# Substitutions in a nanobody against Leptospira FlaA

The target was the flagellar assembly protein FlaA from Leptospira.

Target sequence, numbered sequentially: MNLKKITICLGFILSFSSLLSLPRPHNPDELGSVQILRSALAMDNHYLLYLVEDFEGERPWDFYRVDSFLAQTQFAASIAKSEAFQEETKLIRESGYPNLENQTSFLLQSYVENPRLDHWEIRPKEPILLPLGMPIQGILWVYSEGHHINLSMGLSQKKSKDLYFDLGTLNFVGWRRLEFRINLPRENTRLIQSMSFPISFASFRLKSLASQKKGEFHLYFDNLCFVIDKRTFSYPGSEVNDTWGNKR

Starting nanobody, also numbered sequentially: QVQLQESGGGLVQPGGSLRLSCAASGFTIRYSQMSWVRQAPGEGREWVSVITYLPGYTYYVDSVKGRFTIARDNVKNTLYLLMDSLKSDDTAVYYCAKWHVDRDGDLYYYWGQGTQVTVSS

Modelled complex:
């Protein structure tokens, strides 16, 4: 248990010149962020916390390095997680997912062969539909070992190019709660109010940075959630577009 | 190869109850966003209820909230609509629908043949 290391390091770093030279803390107040989300959901009946994927192995996912097939996935027993993860799990259960188990996480394993060029796609076999409404925030839990690899997330919508959102570089150690704001272009927001143009989750992308070491790496993902603003949400009661048959 | 077959409709008096079933084949209902849609005589189709692949999120049109319940049985690969306190305005053909989005972002719905629900004395 590493509690002793934490107590000693913090006592004398707070001089003004020392603060200017320190790297940004690796552990933002994740528990505080979860409590802010809890408060927002409780105060405003117009927000929905939507669990897109719990990575318990019920949905197939692909992981591949672009121009390569040397990537592996499995749903592995979860590495121990923080109090903030446990508190957010409770919030997700209260938000309509009472049977959420969190027994597994999504393990991603691959190689970095060329740090300047290597990139990967991580995607469900089929895009995942979001509920109608405005997605305003995404949340993903990621376990990393200090990789110099950038993570982004893609949303898709008919009649629009895929939209990618930067989740940052995975240069931290351990579990982190990545949260990111979703600011859709005006064109996309107008389309959301139509059931003919829903938004779906398309993929994650990884891009190696030049400073990444060659060799094997692994990551774990868990609990992909979106916060949806339901005030823009309408299922039109009398209008349905339909398409019969199998897609060819 | 996606097929949906509705059943369980019929004639019922106001205040009565029915359970609609939608047997699915050619895909796994567990991983699909599913819905019930109804069409009254001479009217367009109306979304009644939606359920996501994780069963904690459901949507109901206001006119059926508190009376209808959407549910799925992943073992039987079957979607249900439990309808209570039926009113004459609930008279319609009820369709089961599967949502599908392809890689180009195009949305499709697979429909069943429908089952008639008639609420009258």
């Amino acid at each position: 248990m590493n509690l002793k290391k934490i107590t000693i390091c913090l006592g004398f770093i707070l001089s003004f010149s020392s603060l200017l030279s320190l790297p940004r803390p690796h552990n933002p107040d994740e528990l505080g962020s979860v409590q802010i989300l809890r408060s927002a959901l409780a105060m405003d009946n117009h927000y929905l916390l939507y669990l897109v994927e719990d990575f318990e192995g019920e949905r197939p996912w692909d992981f591949y390095r672009v121009d390569s097939f040397l990537a592996q996935t499995q749903f592995a027993a979860s590495i121990a997680k923080s109090e903030a993860f446990q508190e957010e799990t409770k919030l997700i259960r209260e938000s309509g997912y009472p049977n959420l188990e969190n027994q597994t996480s999504f393990l991603l394993q691959s190689y970095v062969e060329n740090p300047r060029l290597d990139h990967w796609e991580i995607r469900p076999k089929e895009p995942i539909l979001l509920p109608l409404g405005m997605p305003i925030q995404g949340i993903l839990w990621v376990y990393s070992e200090g990789h110099h690899i950038n993570l982004s997330m893609g949303l898709s919508q008919k009649k629009s190019k895929d939209l990618y959102f930067d989740l940052g570089t995975l240069n931290f150690v351990g579990w982190r709660r990545l949260e990111f704001r979703i600011n859709l272009p005006r064109e996309n927001t107008r389309l959301i109010q139509s059931m003919s143009f829903p938004i779906s989750f398309a993929s994650f992308r990884l891009k190696s940075l030049a400073s990444q070491k060659k060799g094997e790496f692994h990551l774990y993902f868990d609990n992909l959630c979106f916060v949806i603003d339901k005030r823009t949400f309408s299922y039109p009661g009398s209008e349905v577009n339909d398409t019969w048959g199998n897609k060819r | 190869q996606v097929q949906l077959q509705e059943s369980g409709g019929g004639l019922v008096q106001p205040g009565g109850s029915l359970r609609l079933s939608c047997a699915a084949s050619g895909f796994t209902i567990r991983y699909s966003q599913m819905s019930w849609v109804r069409q009254a005589p001479g009217e367009g189709r109306e979304w009644v209820s939606v359920i996501t692949y994780l069963p904690g999120y459901t949507y109901y049109v206001d006119s059926v909230k508190g009376r209808f319940t959407i549910a799925r049985d992943n073992v039987k690969n079957t979607l249900y609509l439990l309808m209570d306190s039926l009113k004459s305005d609930d008279t319609a053909v009820y369709y089961c629908a599967k949502w599908h989005v392809d890689r180009d972002g195009d949305l499709y719905y697979y429909w069943g043949q429908g089952t008639q629900v008639t609420v009258s004395s």

Every structure and binding outcome below was predicted by computation rather than measured.

## Candidate 1: G56R and L107K

The binder bearing G56R and L107K was predicted to stick to the target less well than the starting design, which remained the incumbent. In CDR2, G56 had only grazed target G96 and Y97, while L107 in CDR3 had rested against target P198. No reliable pose emerged, so the harm could not be traced to either new positive charge.

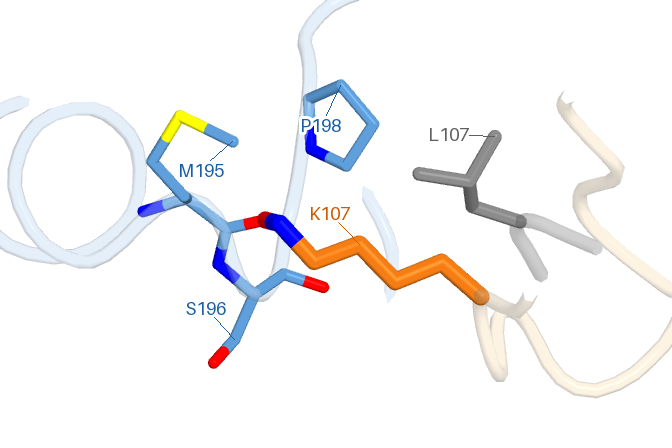
L107K is shown with the old side chain in gray, the new one in orange, and target M195, S196 and P198 in blue. Dashes in these pictures mark polar contacts in a single prediction; the text goes by what most predictions agree on, which may be fewer bonds.

## Candidate 2: D102N and R103S

Against the target, D102N and R103S made for a worse predicted binder and were dropped. In CDR3, D102 had formed a salt bridge with target K247, while R103 had lain against target R123 and P127 and hydrogen-bonded to the backbone of P124 and K125. Serine may have been too short to keep those contacts, but the new pose was too uncertain to tell.

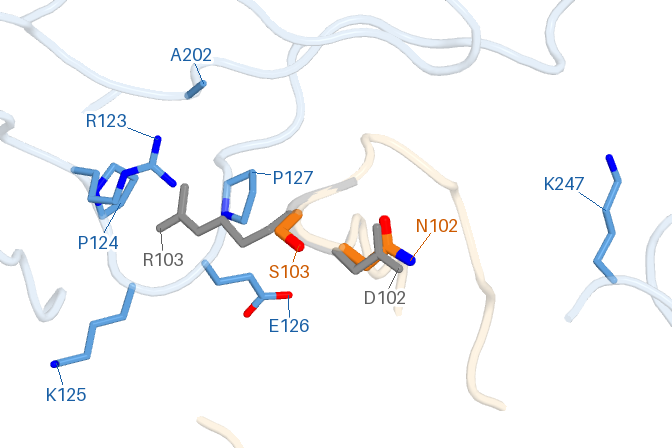
D102N and R103S are shown with target R123 through P127 and K247.

## Candidate 3: Y31V and R103Y

Y31V with R103Y was worth a look, because it improved predicted binding. In CDR1, V31 gave up tyrosine's contacts with target E58 but stayed against R59, hydrogen-bonding to it through its own backbone. Y103 added packing against target E126 and A202 and bonded to the backbone of P124 and A202. Binder K98 also gained a salt bridge with target E126. Neither substitution could be credited alone, and both were carried forward.

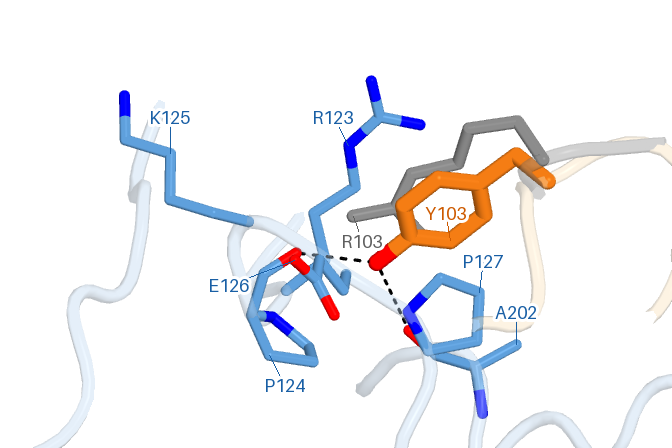
R103Y is shown with target R123 through P127 and A202.

## Candidate 4: P55L

P55L was a large gain for predicted binding and joined the incumbent. The CDR2 proline had scarcely reached target G96, whereas leucine nestled against Y50, L51 and Y97. Binder T52 gained a hydrogen bond to target Y50, and binder L54 reached target V52 and E53. Leucine probably covered a hydrophobic patch, and removing proline's constraint may have let the loop settle.

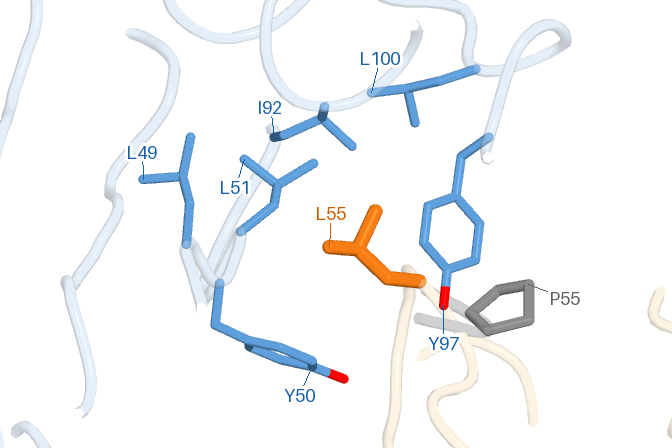
P55L is shown with target Y50, L51 and Y97.

## Candidate 5: Y53F, Y103I and Y110W

The variant with Y53F, Y103I and Y110W was predicted to perform far worse than the incumbent and was discarded. Y53 in CDR2 had sat among target Y50, V52, I128 and L129, hydrogen-bonding to the L129 backbone. Binder Y103 had also bonded to target backbone, and Y110 in CDR3 had touched target N246. Losing the tyrosine hydroxyls was a plausible cause, though no dependable pose was available to check it.

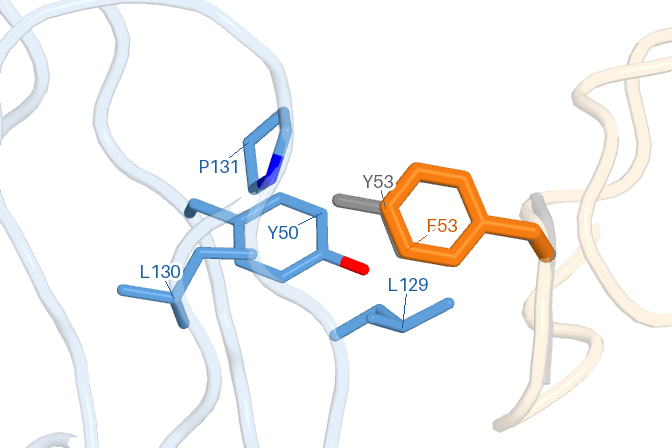
Y53F is shown near target Y50 and L129 through P131, with the old binder laid onto the new pose.

## Candidate 6: T28Y, Q33M and Y103R

The binder bearing T28Y, Q33M and Y103R was predicted to stick better than the incumbent, and replaced it. In CDR1, Y28 lay against target E58 as threonine had, while M33 packed against target L129 and Y235, which glutamine had merely brushed. R103 kept the hydrogen bonds to the backbone of target P124 and A202, despite the like charge of target R123 nearby. This comparison alone could not apportion the gain.

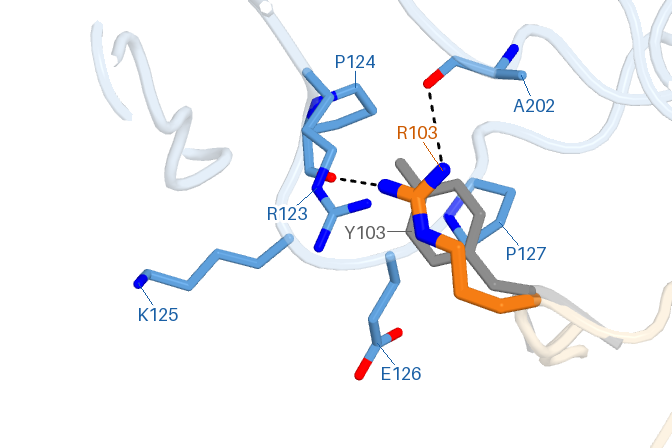
Y103R is shown with target R123, P124, P127 and A202.

## Candidate 7: R103Y

R103Y alone left predicted binding about the same, so arginine stayed. Tyrosine touched target E126 and P127 but lacked arginine's hydrogen bonds to the target backbone. Relief from repulsion by target R123 may have offset that loss.

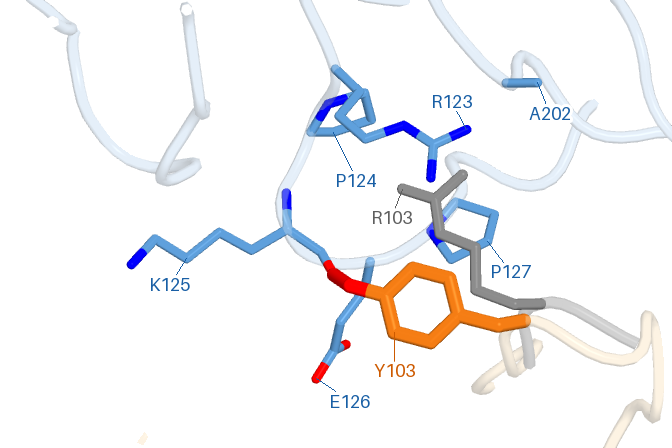
R103Y is shown with target R123, E126 and P127.

## Candidate 8: Y108I

Y108I was worth a look, because it hardly moved predicted binding. This CDR3 position traded contact with target W244 and G245 for K247. Binder Y109 picked up target W244, perhaps compensating, while binder V101 and D106 lost some packing. The incumbent stood.

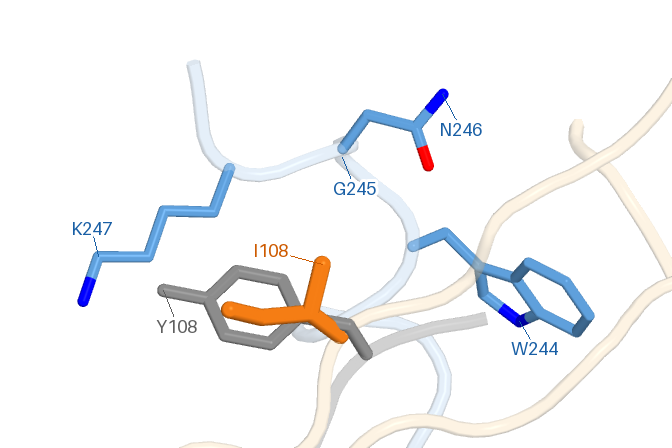
Y108I is shown with target W244 through K247.

## Candidate 9: V31E and Y109H

V31E with Y109H was a large loss for predicted binding and was rejected. E31 lost valine's contacts with target R59 and placed a negative charge beside target E58. In CDR3, H109 left target V240 and only skimmed G245 and N246. Charge repulsion was a likely contributor, although the two effects were not separated.

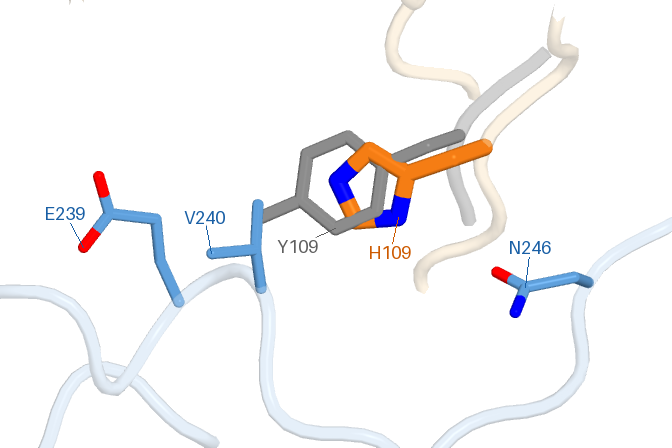
Y109H is shown with target E239, V240 and N246.

## Candidate 10: Y109M

The Y109M variant performed on par with the incumbent in the prediction and was not kept. Methionine exchanged target V240 for W244 and formed a main-chain hydrogen bond with target G245. Position 109 apparently did not require an aromatic ring.

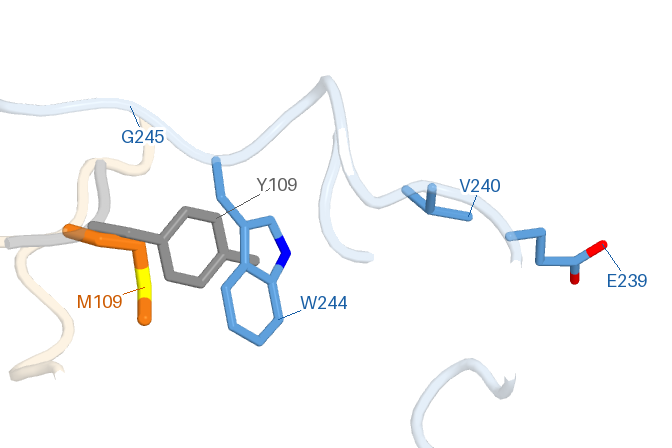
Y109M is shown with target V240, W244 and G245.

## Candidate 11: M33Q and R103Y

The binder bearing M33Q and R103Y was expected to stick about as well as the incumbent, which stayed. Q33 replaced methionine's packing with a hydrogen bond to target Y235, and Y103 this time retained the bonds to the backbone of target P124 and A202. Since two of candidate 6's substitutions were undone at little cost, the third, T28Y, probably supplied much of that gain.

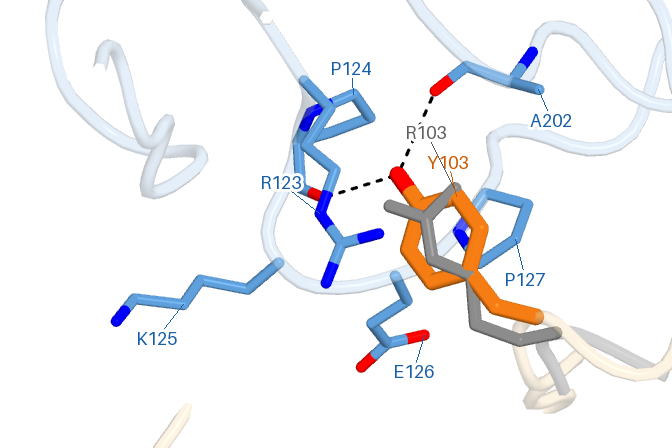
R103Y is shown with target P124, E126, P127 and A202.

## Candidate 12: L54E

Against the target, L54E made for a worse predicted binder, and leucine was retained. Glutamate abandoned target L51, V52 and E53 for Y97. Hydrogen bonds from binder R30 to target Y97, and from binder T52 and Y53 to target Y50, also vanished. A carboxylate presumably suited this partly hydrophobic, partly acidic strand poorly, unsettling CDR2.

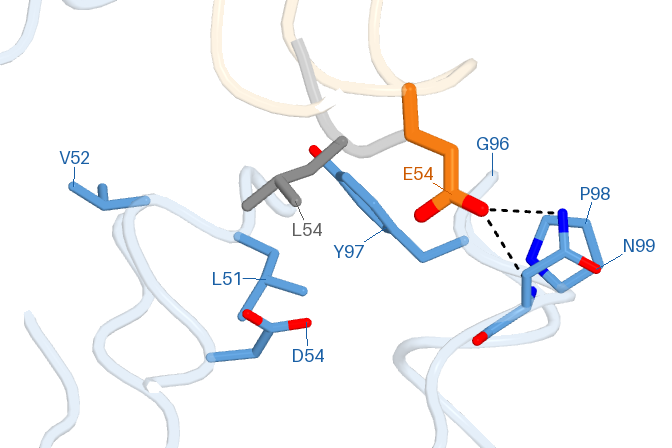
L54E is shown with target L51, V52, D54 and Y97.

## Candidate 13: D102L

D102L was worth a look, because it improved predicted binding, and it entered the incumbent. Both side chains made only glancing contact with target P127, so direct contacts did not explain the result. The effect may have been indirect, since binder T52 and Y53 gained packing against target P131, as did binder Y57 against target L132. Binder V101, however, lost target L129.

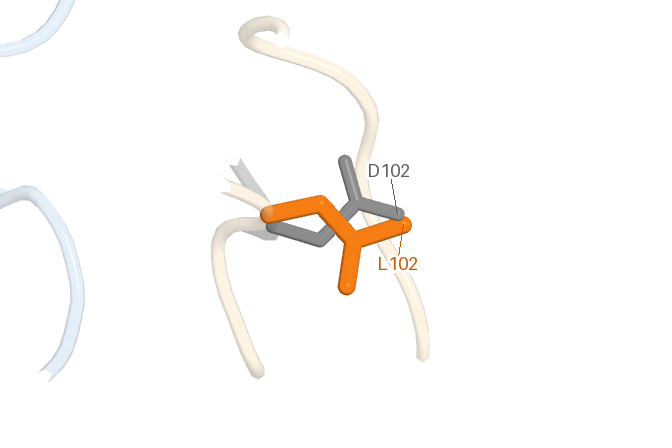
D102L is shown with no target residue close enough to be drawn.

## Candidate 14: Y53W, Y57A and D104E

Together, Y53W, Y57A and D104E were a large loss for predicted binding and were not adopted. The pose shifted, and W53 lacked tyrosine's hydrogen bonds to target Y50 and L129. In the same loop, A57 lost the packing against target L48 and L132, while position 104 in CDR3 stayed at the fringe of target K158 and K159. The CDR2 substitutions seemed the likelier causes, though neither was tested alone.

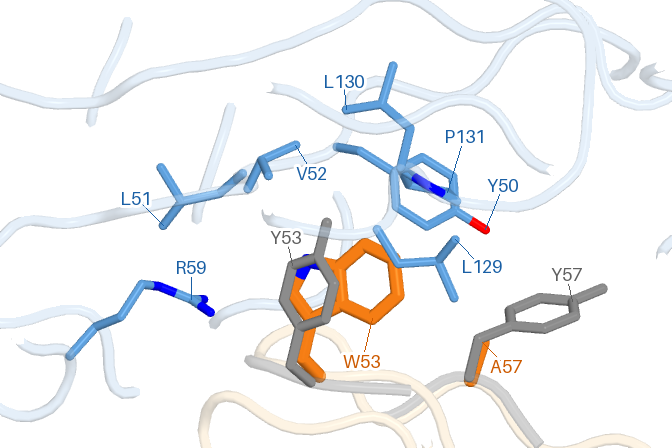
Y53W and Y57A are shown with target Y50, V52 and L129 through P131.

## What this target wants from a binder

Candidate 13 was the best design, with far better predicted binding than the start. It carried T28Y, Y31V, Q33M, P55L and D102L.

Final sequence: QVQLQESGGGLVQPGGSLRLSCAASGFYIRVSMMSWVRQAPGEGREWVSVITYLLGYTYYVDSVKGRFTIARDNVKNTLYLLMDSLKSDDTAVYYCAKWHVLRDGDLYYYWGQGTQVTVSS

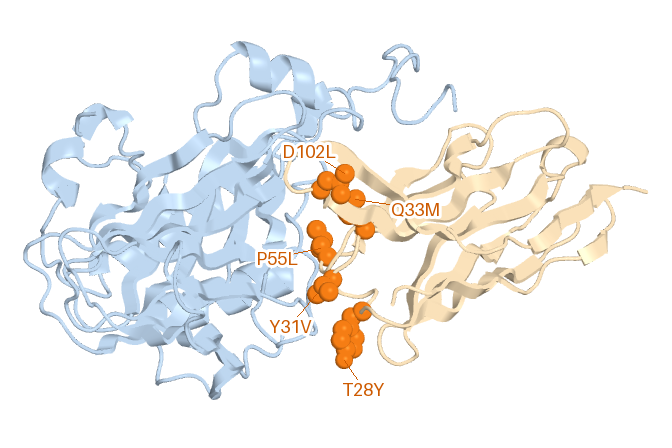
The whole final complex is shown with the target in pale blue, the binder in pale orange and side chains that differ from the start as orange spheres.

The predictions favored a hydrophobic CDR2, with leucines at 54 and 55 against the target strand from Y50 to E53, and tyrosines at 53 and 57 reaching target L129 and L132. In CDR1, they favored Y28 and V31 around target E58 and R59, with binder R30 pairing with target D54 and E58.

In CDR3, the favored design engaged target E126 through K98, H100 and V101, and had leucine rather than aspartate at 102. Position 103 accepted arginine or tyrosine, both long enough to donate hydrogen bonds to the target backbone, while 108 and 109 each tolerated a nonaromatic hydrophobic residue.

The predictions disfavored glutamate at binder position 54. Less certainly, because these substitutions came in combinations, they also argued against glutamate at 31, positive charges at 56 and 107, replacing Y53 or Y57, and shorter side chains at 103.